The target was a transcriptional regulator from Mycolicibacterium.

Target sequence: MSHRFQGRCRYCDESFTVSQGDGVFFHLLHCDRCGEAKPIGFEELGELHLRYLESLPNGHCLLDAHRDAYVRVHIAVEPVSTADYRAGVHALAGECGCGGRFRFDAPPRCPVCRSTRITLAQGSGNQSM

Starting minibinder: MKIMSEEELKEFLQVIYYHYFRMKLFFEKLEKEDSSEELKDEIEEYENKMKEAEEIAEKFFNQ

Every structure and outcome that follows was predicted by a structural model, so each is plausible but unverified by experiment.

The first mutant carried L13Q, in the binder's first helix, and came out behind the starting design in the prediction. Leu13 had only grazed the target's Phe25, and with glutamine the model could not place the binder reliably. So faint a contact did little to explain the loss.

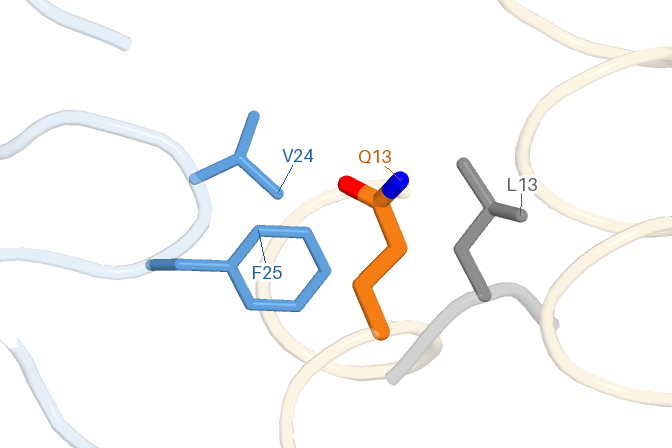
L13Q beside target Val24 and Phe25, with the old side chain gray, the new one orange and the target's residues blue. These views use one predicted model apiece and draw its polar contacts as dashes; a bond that most other predictions lack is treated as absent in the text.

Pairing E7R with F21A, both in the first helix, left the prediction about level. Glu7 had brushed the target's Met1, while Arg7 found no lasting partner. Phe21 had rested against target Phe42, Glu43, Gly46 and Leu50, whereas alanine just reached Leu50. A new contact between binder Gln14 and target Phe25 may have helped compensate. The starting design remained the current lead.

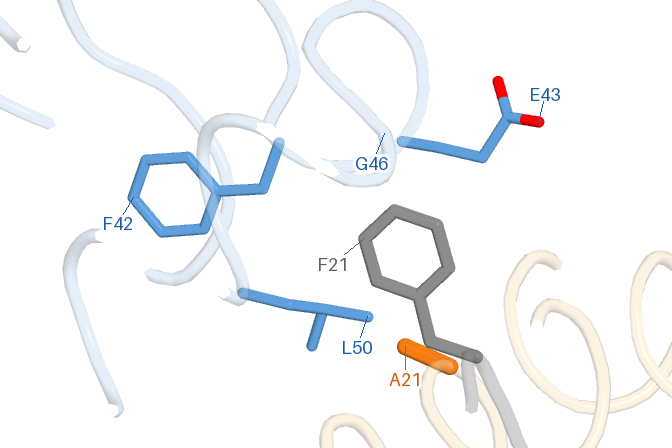
F21A with target Phe42, Glu43, Gly46 and Leu50.

Together, E6F, Y17I and R22D were predicted to destabilize the complex. Along the first helix, Glu6 had skimmed target Met1, Tyr17 had leaned on target Phe25, and Arg22 had formed a salt bridge with target Asp68. An aspartate might repel that acidic partner, but the pose was uncertain and no single change could be blamed.

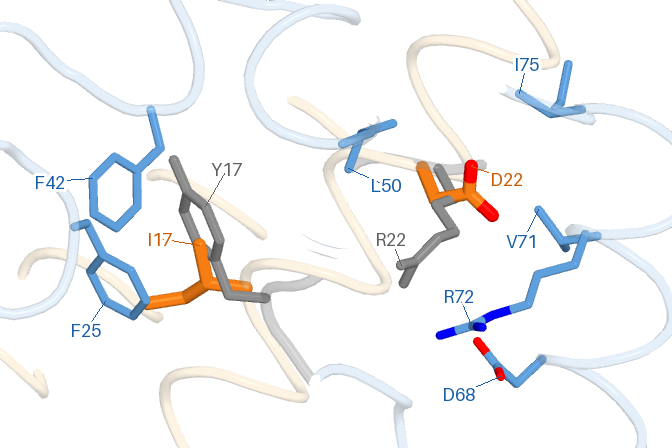
R22D and Y17I laid onto the earlier pose, near target Phe25, Leu50, Asp68 and Val71.

L13F made no appreciable difference to the prediction and was set aside. Like the leucine, the larger ring made only glancing contact with target Phe25. Elsewhere, binder His19 picked up target Leu62, while Ala53, Ala57 and Gln63 of the binder lost some packing.

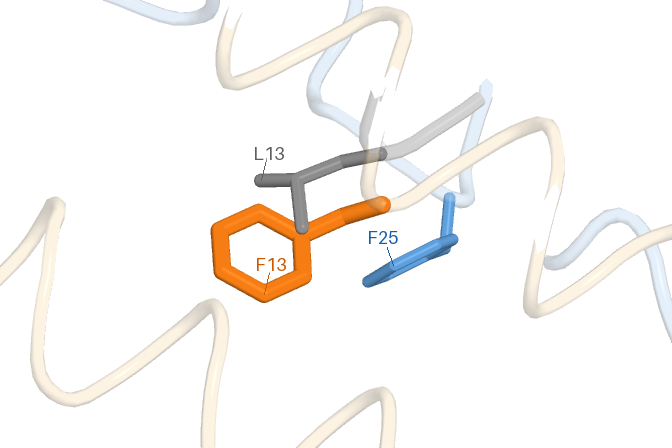
L13F beside target Phe25.

With K24N, the design fell behind in the prediction. Lys24, on the first helix, had made a salt bridge to target Glu43, which a shorter, neutral asparagine cannot form. That loss may be why the model found no dependable pose.

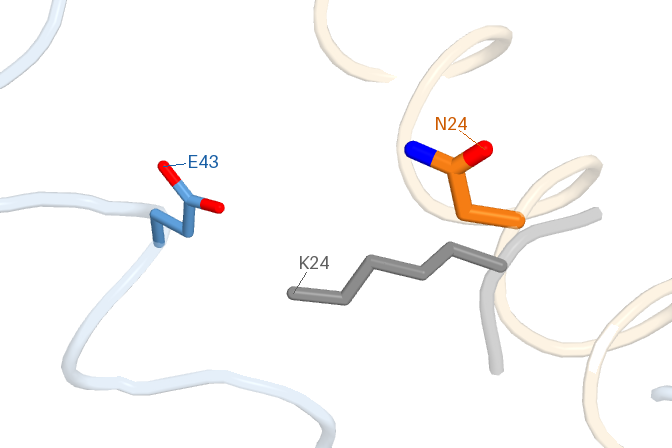
K24N beside target Glu43.

The next mutant combined V15W and H19Q, and it was predicted to destabilize the complex. Midway along the first helix, Val15 had nestled against target Cys61, Leu62 and Leu63, and His19 against target Arg67. The mutant's placement was unclear, and either change could have disturbed that patch.

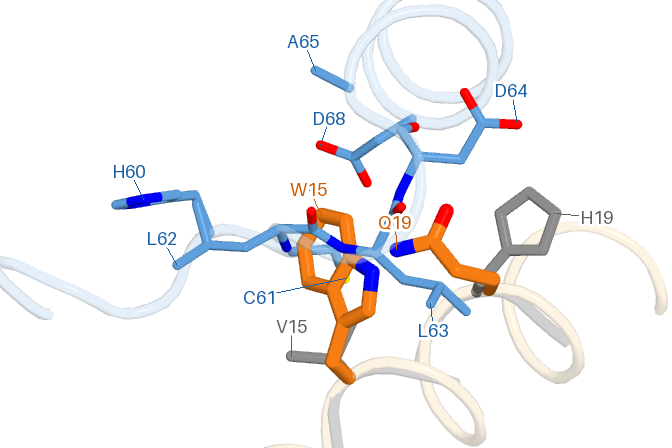
H19Q and V15W laid onto the earlier pose, near target Cys61, Leu62, Leu63 and Asp64.

F21Y, K24A and M50Q, spread over both helices, came out behind in the prediction. All three original side chains had touched target Glu43, Lys24 through its salt bridge. Reworking that neighborhood may have been costly, although the new contacts could not be read with confidence.

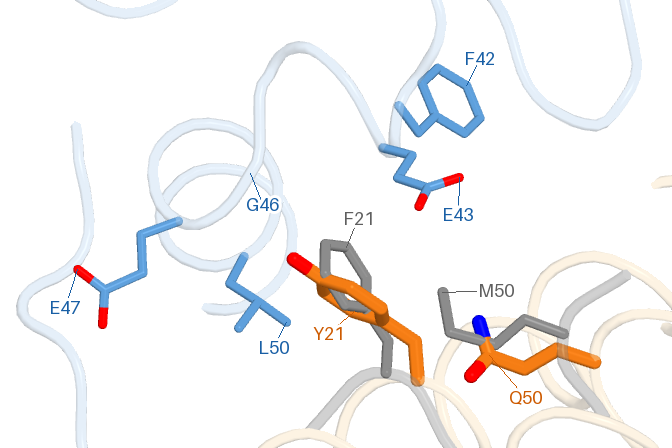
F21Y and M50Q with target Phe42, Glu43, Glu47 and Leu50.

For I16F, F21P and F26I, the model predicted a less stable complex. Ile16 had met target Leu63, Phe21 the patch around target Gly46, and Phe26 target Ile75. No clear pose emerged. Proline, which lacks the backbone hydrogen a helix relies on, was a natural suspect within the first helix, but it was not tested alone.

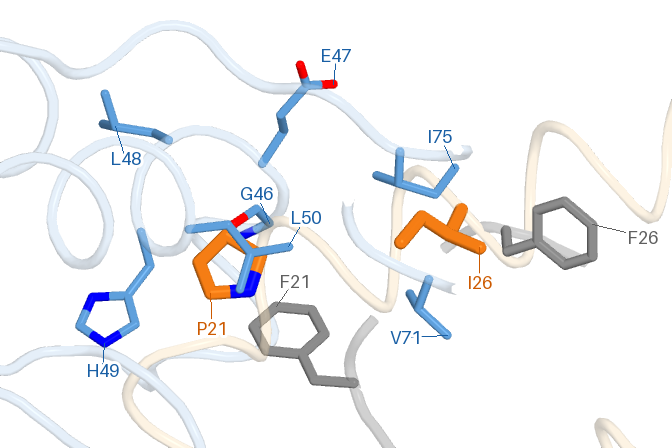
F21P and F26I laid onto the earlier pose, near target Gly46, Leu50, Val71 and Ile75.

L13F returned alongside L25M, and the pair came out ahead in the prediction. Phe13 still only grazed target Phe25, and Met25, late in the first helix, kept leucine's target partners, Glu47, Leu50 and Ile75. Binder Glu6 gained packing against target Met1, and binder Glu54 no longer sat close to the like-charged target Glu43. Since L13F alone had been neutral, the flexible methionine apparently made the difference in this pairing, though its own contacts did not show why. This mutant became the current lead.

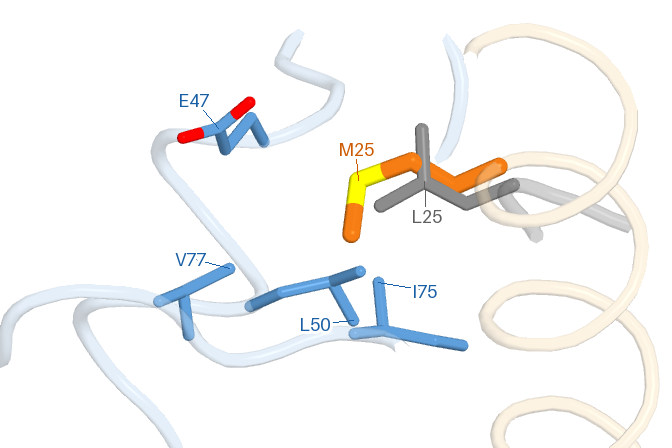
L25M with target Glu47, Leu50, Ile75 and Val77.

On that background, H19S with E54K was predicted to destabilize the complex. His19 had lain against target Leu62 and Arg67, and Glu54, on the second helix, against target Phe25. Serine may have been too small to replace the histidine ring, but the pose was unreliable and the two effects could not be separated.

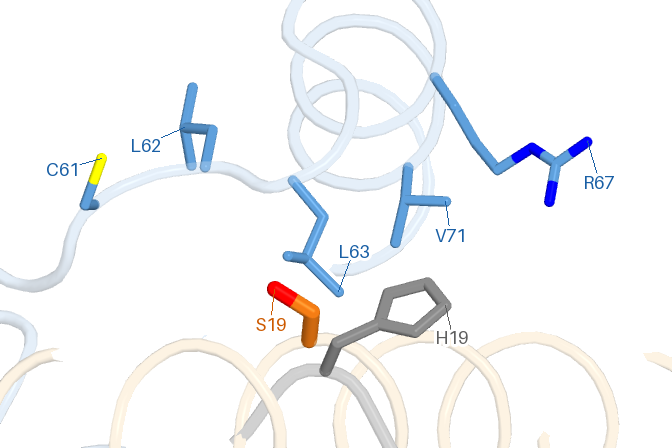
H19S with target Cys61, Leu62, Leu63 and Arg67.

Y20F, which removed just a hydroxyl from the first helix, came out behind the current lead in the prediction. Tyr20 had held no consistent contact with the target, so the interface offered no explanation for the mutant's poorly defined pose.

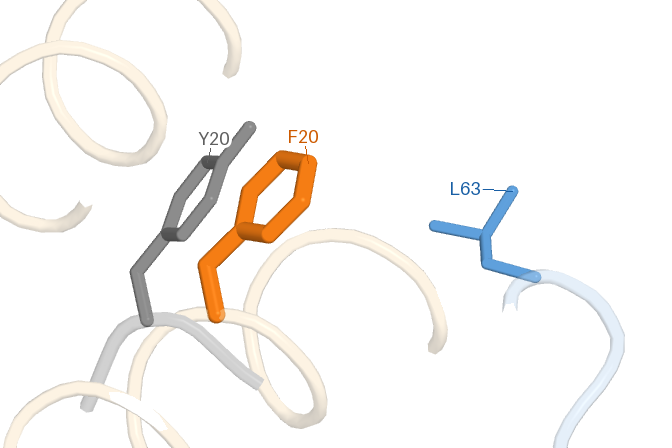
Y20F near target Leu63.

M23T put the design far behind in the prediction. Met23, on the first helix, had only brushed target Val71 and Ile75, yet with threonine the binder could not be positioned confidently. Those light contacts did not account for so large a drop.

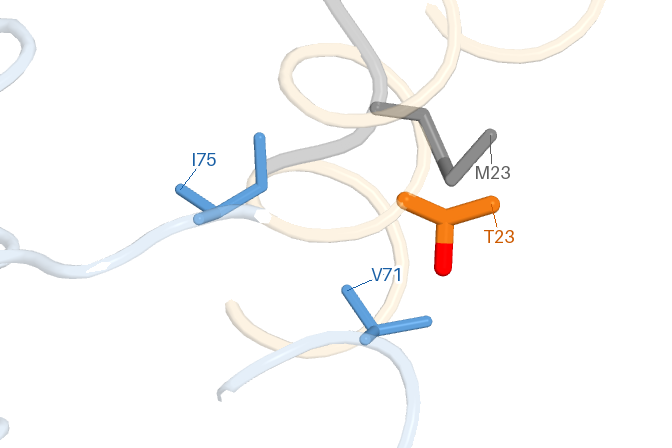
M23T with target Val71 and Ile75.

V15R was predicted to destabilize the complex as well. A long, charged side chain replaced the compact valine that had fitted against target Cys61, Leu62 and Leu63. In this background the arginine perhaps found nothing to make up for that packing, and its placement stayed uncertain.

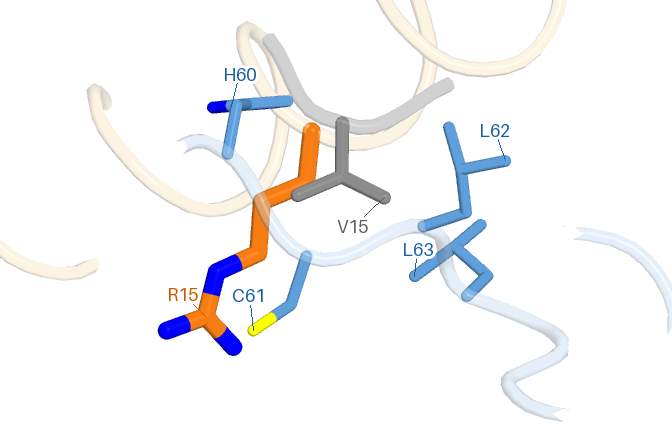
V15R with target His60, Cys61, Leu62 and Leu63.

Then V15R, Y18F and M23T were made together, and the mutant came out ahead in the prediction. Arg15 left target Leu62 and Leu63 and lightly touched target Leu53, Leu56, Asn58, Gly59 and Cys61. Phe18, in the middle of the first helix, gave up tyrosine's hydrogen bond to target His49, but still packed against the target's Phe42, His49 and Leu53 and added Leu50. Thr23 settled against target Val71. Binder Lys10 also gained a hydrogen bond to the backbone of target Asp22, and binder Gln14 gained packing on target Phe25 and Phe42.

Two of these changes had each lost ground alone, so context mattered. Removing the tyrosine hydroxyl may have let the helix reseat on this largely hydrophobic surface, but Y18F was never tried separately. All three were carried into the current lead.

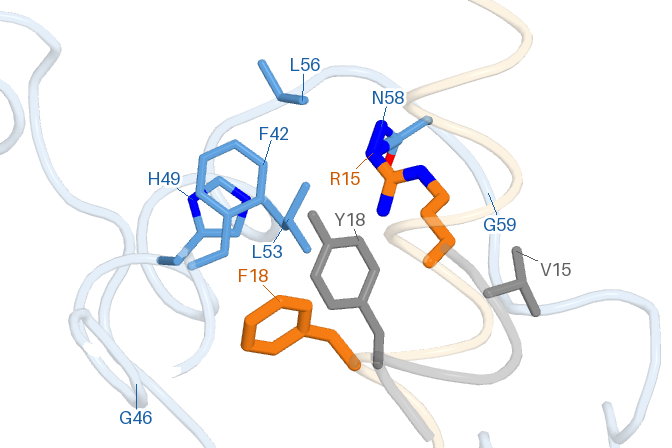
Y18F and V15R with target Phe42, His49, Leu53, Leu56 and Asn58.

E11L, earlier in the same helix, was predicted to stabilize the complex greatly. Glu11 had scarcely reached target Leu56, whereas leucine packed against it, and binder Gln14 added contact with target Leu53. Replacing a charge beside these nonpolar residues probably extended the hydrophobic interface. The change was kept.

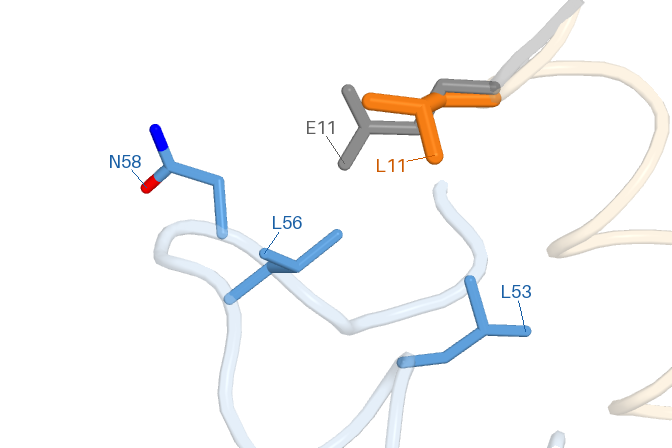
E11L with target Leu53, Leu56 and Asn58.

F61W, near the end of the second helix, came out about even with the current lead in the prediction. Tryptophan retained phenylalanine's contacts with target Val24 and Met129 and added Met1. The extra contact at the target's chain end apparently counted for little, and Phe61 stayed.

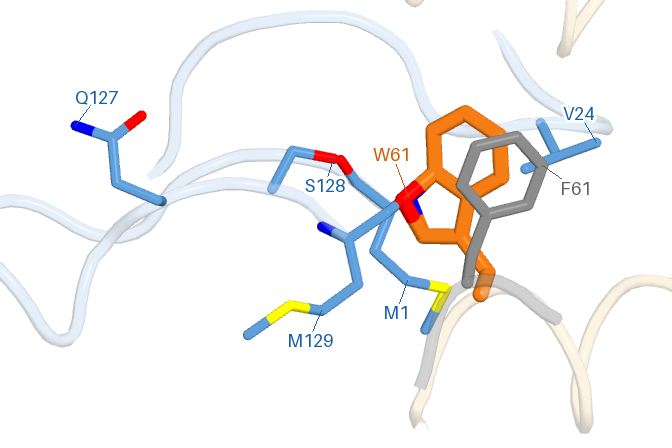
F61W with target Met1, Val24 and Met129.

Tried by itself, E54K came out ahead in the prediction and was adopted. Lys54 preserved the second helix's packing on target Phe25 and formed a salt bridge with target Glu43, while binder Tyr17 traded its hydrogen bond to that glutamate for packing. The matching of opposite charges was the likely benefit. This cast suspicion on H19S in the earlier pair, though the background had also changed.

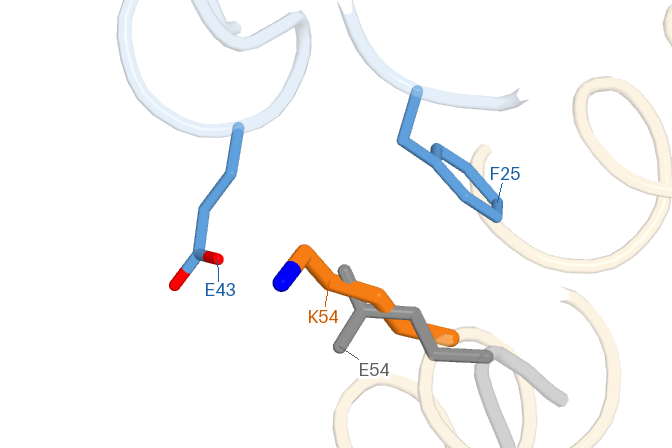
E54K with target Phe25 and Glu43.

That mutant was the best design overall, far ahead of the start in the prediction and with a confidently modelled interface. It carried E11L, L13F, V15R, Y18F, M23T, L25M and E54K.

Final design: MKIMSEEELKLFFQRIYFHYFRTKMFFEKLEKEDSSEELKDEIEEYENKMKEAKEIAEKFFNQ

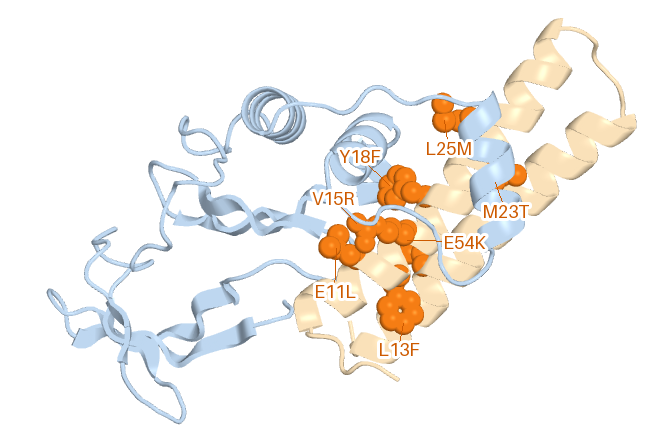
The final complex, with the target pale blue, the binder pale orange and the side chains that differ from the start as orange spheres.

The predictions favored a first helix that met the target's hydrophobic patches with nonpolar side chains: Leu11 on target Leu56, Phe18 among target Phe42, Leu50 and Leu53, and Met25 and Phe26 on target Ile75. Polar binder residues surrounded these. Lys10, Gln14 and Arg15 hydrogen-bonded to the backbone of target loops, and His19 to target Asp64 and Asp68. Positive charges faced the target's acids, with binder Arg22 bridging to target Glu54 and binder Lys54 to target Glu43.

Extra bulk alone at binder positions 13 or 61 brought no predicted gain. The model disfavored glutamine at 13, phenylalanine at 20 and asparagine at 24, as well as combinations that replaced His19, put proline at 21 or made position 22 acidic. It favored Arg15 and Thr23 only as a set with Phe18, and neither on its own.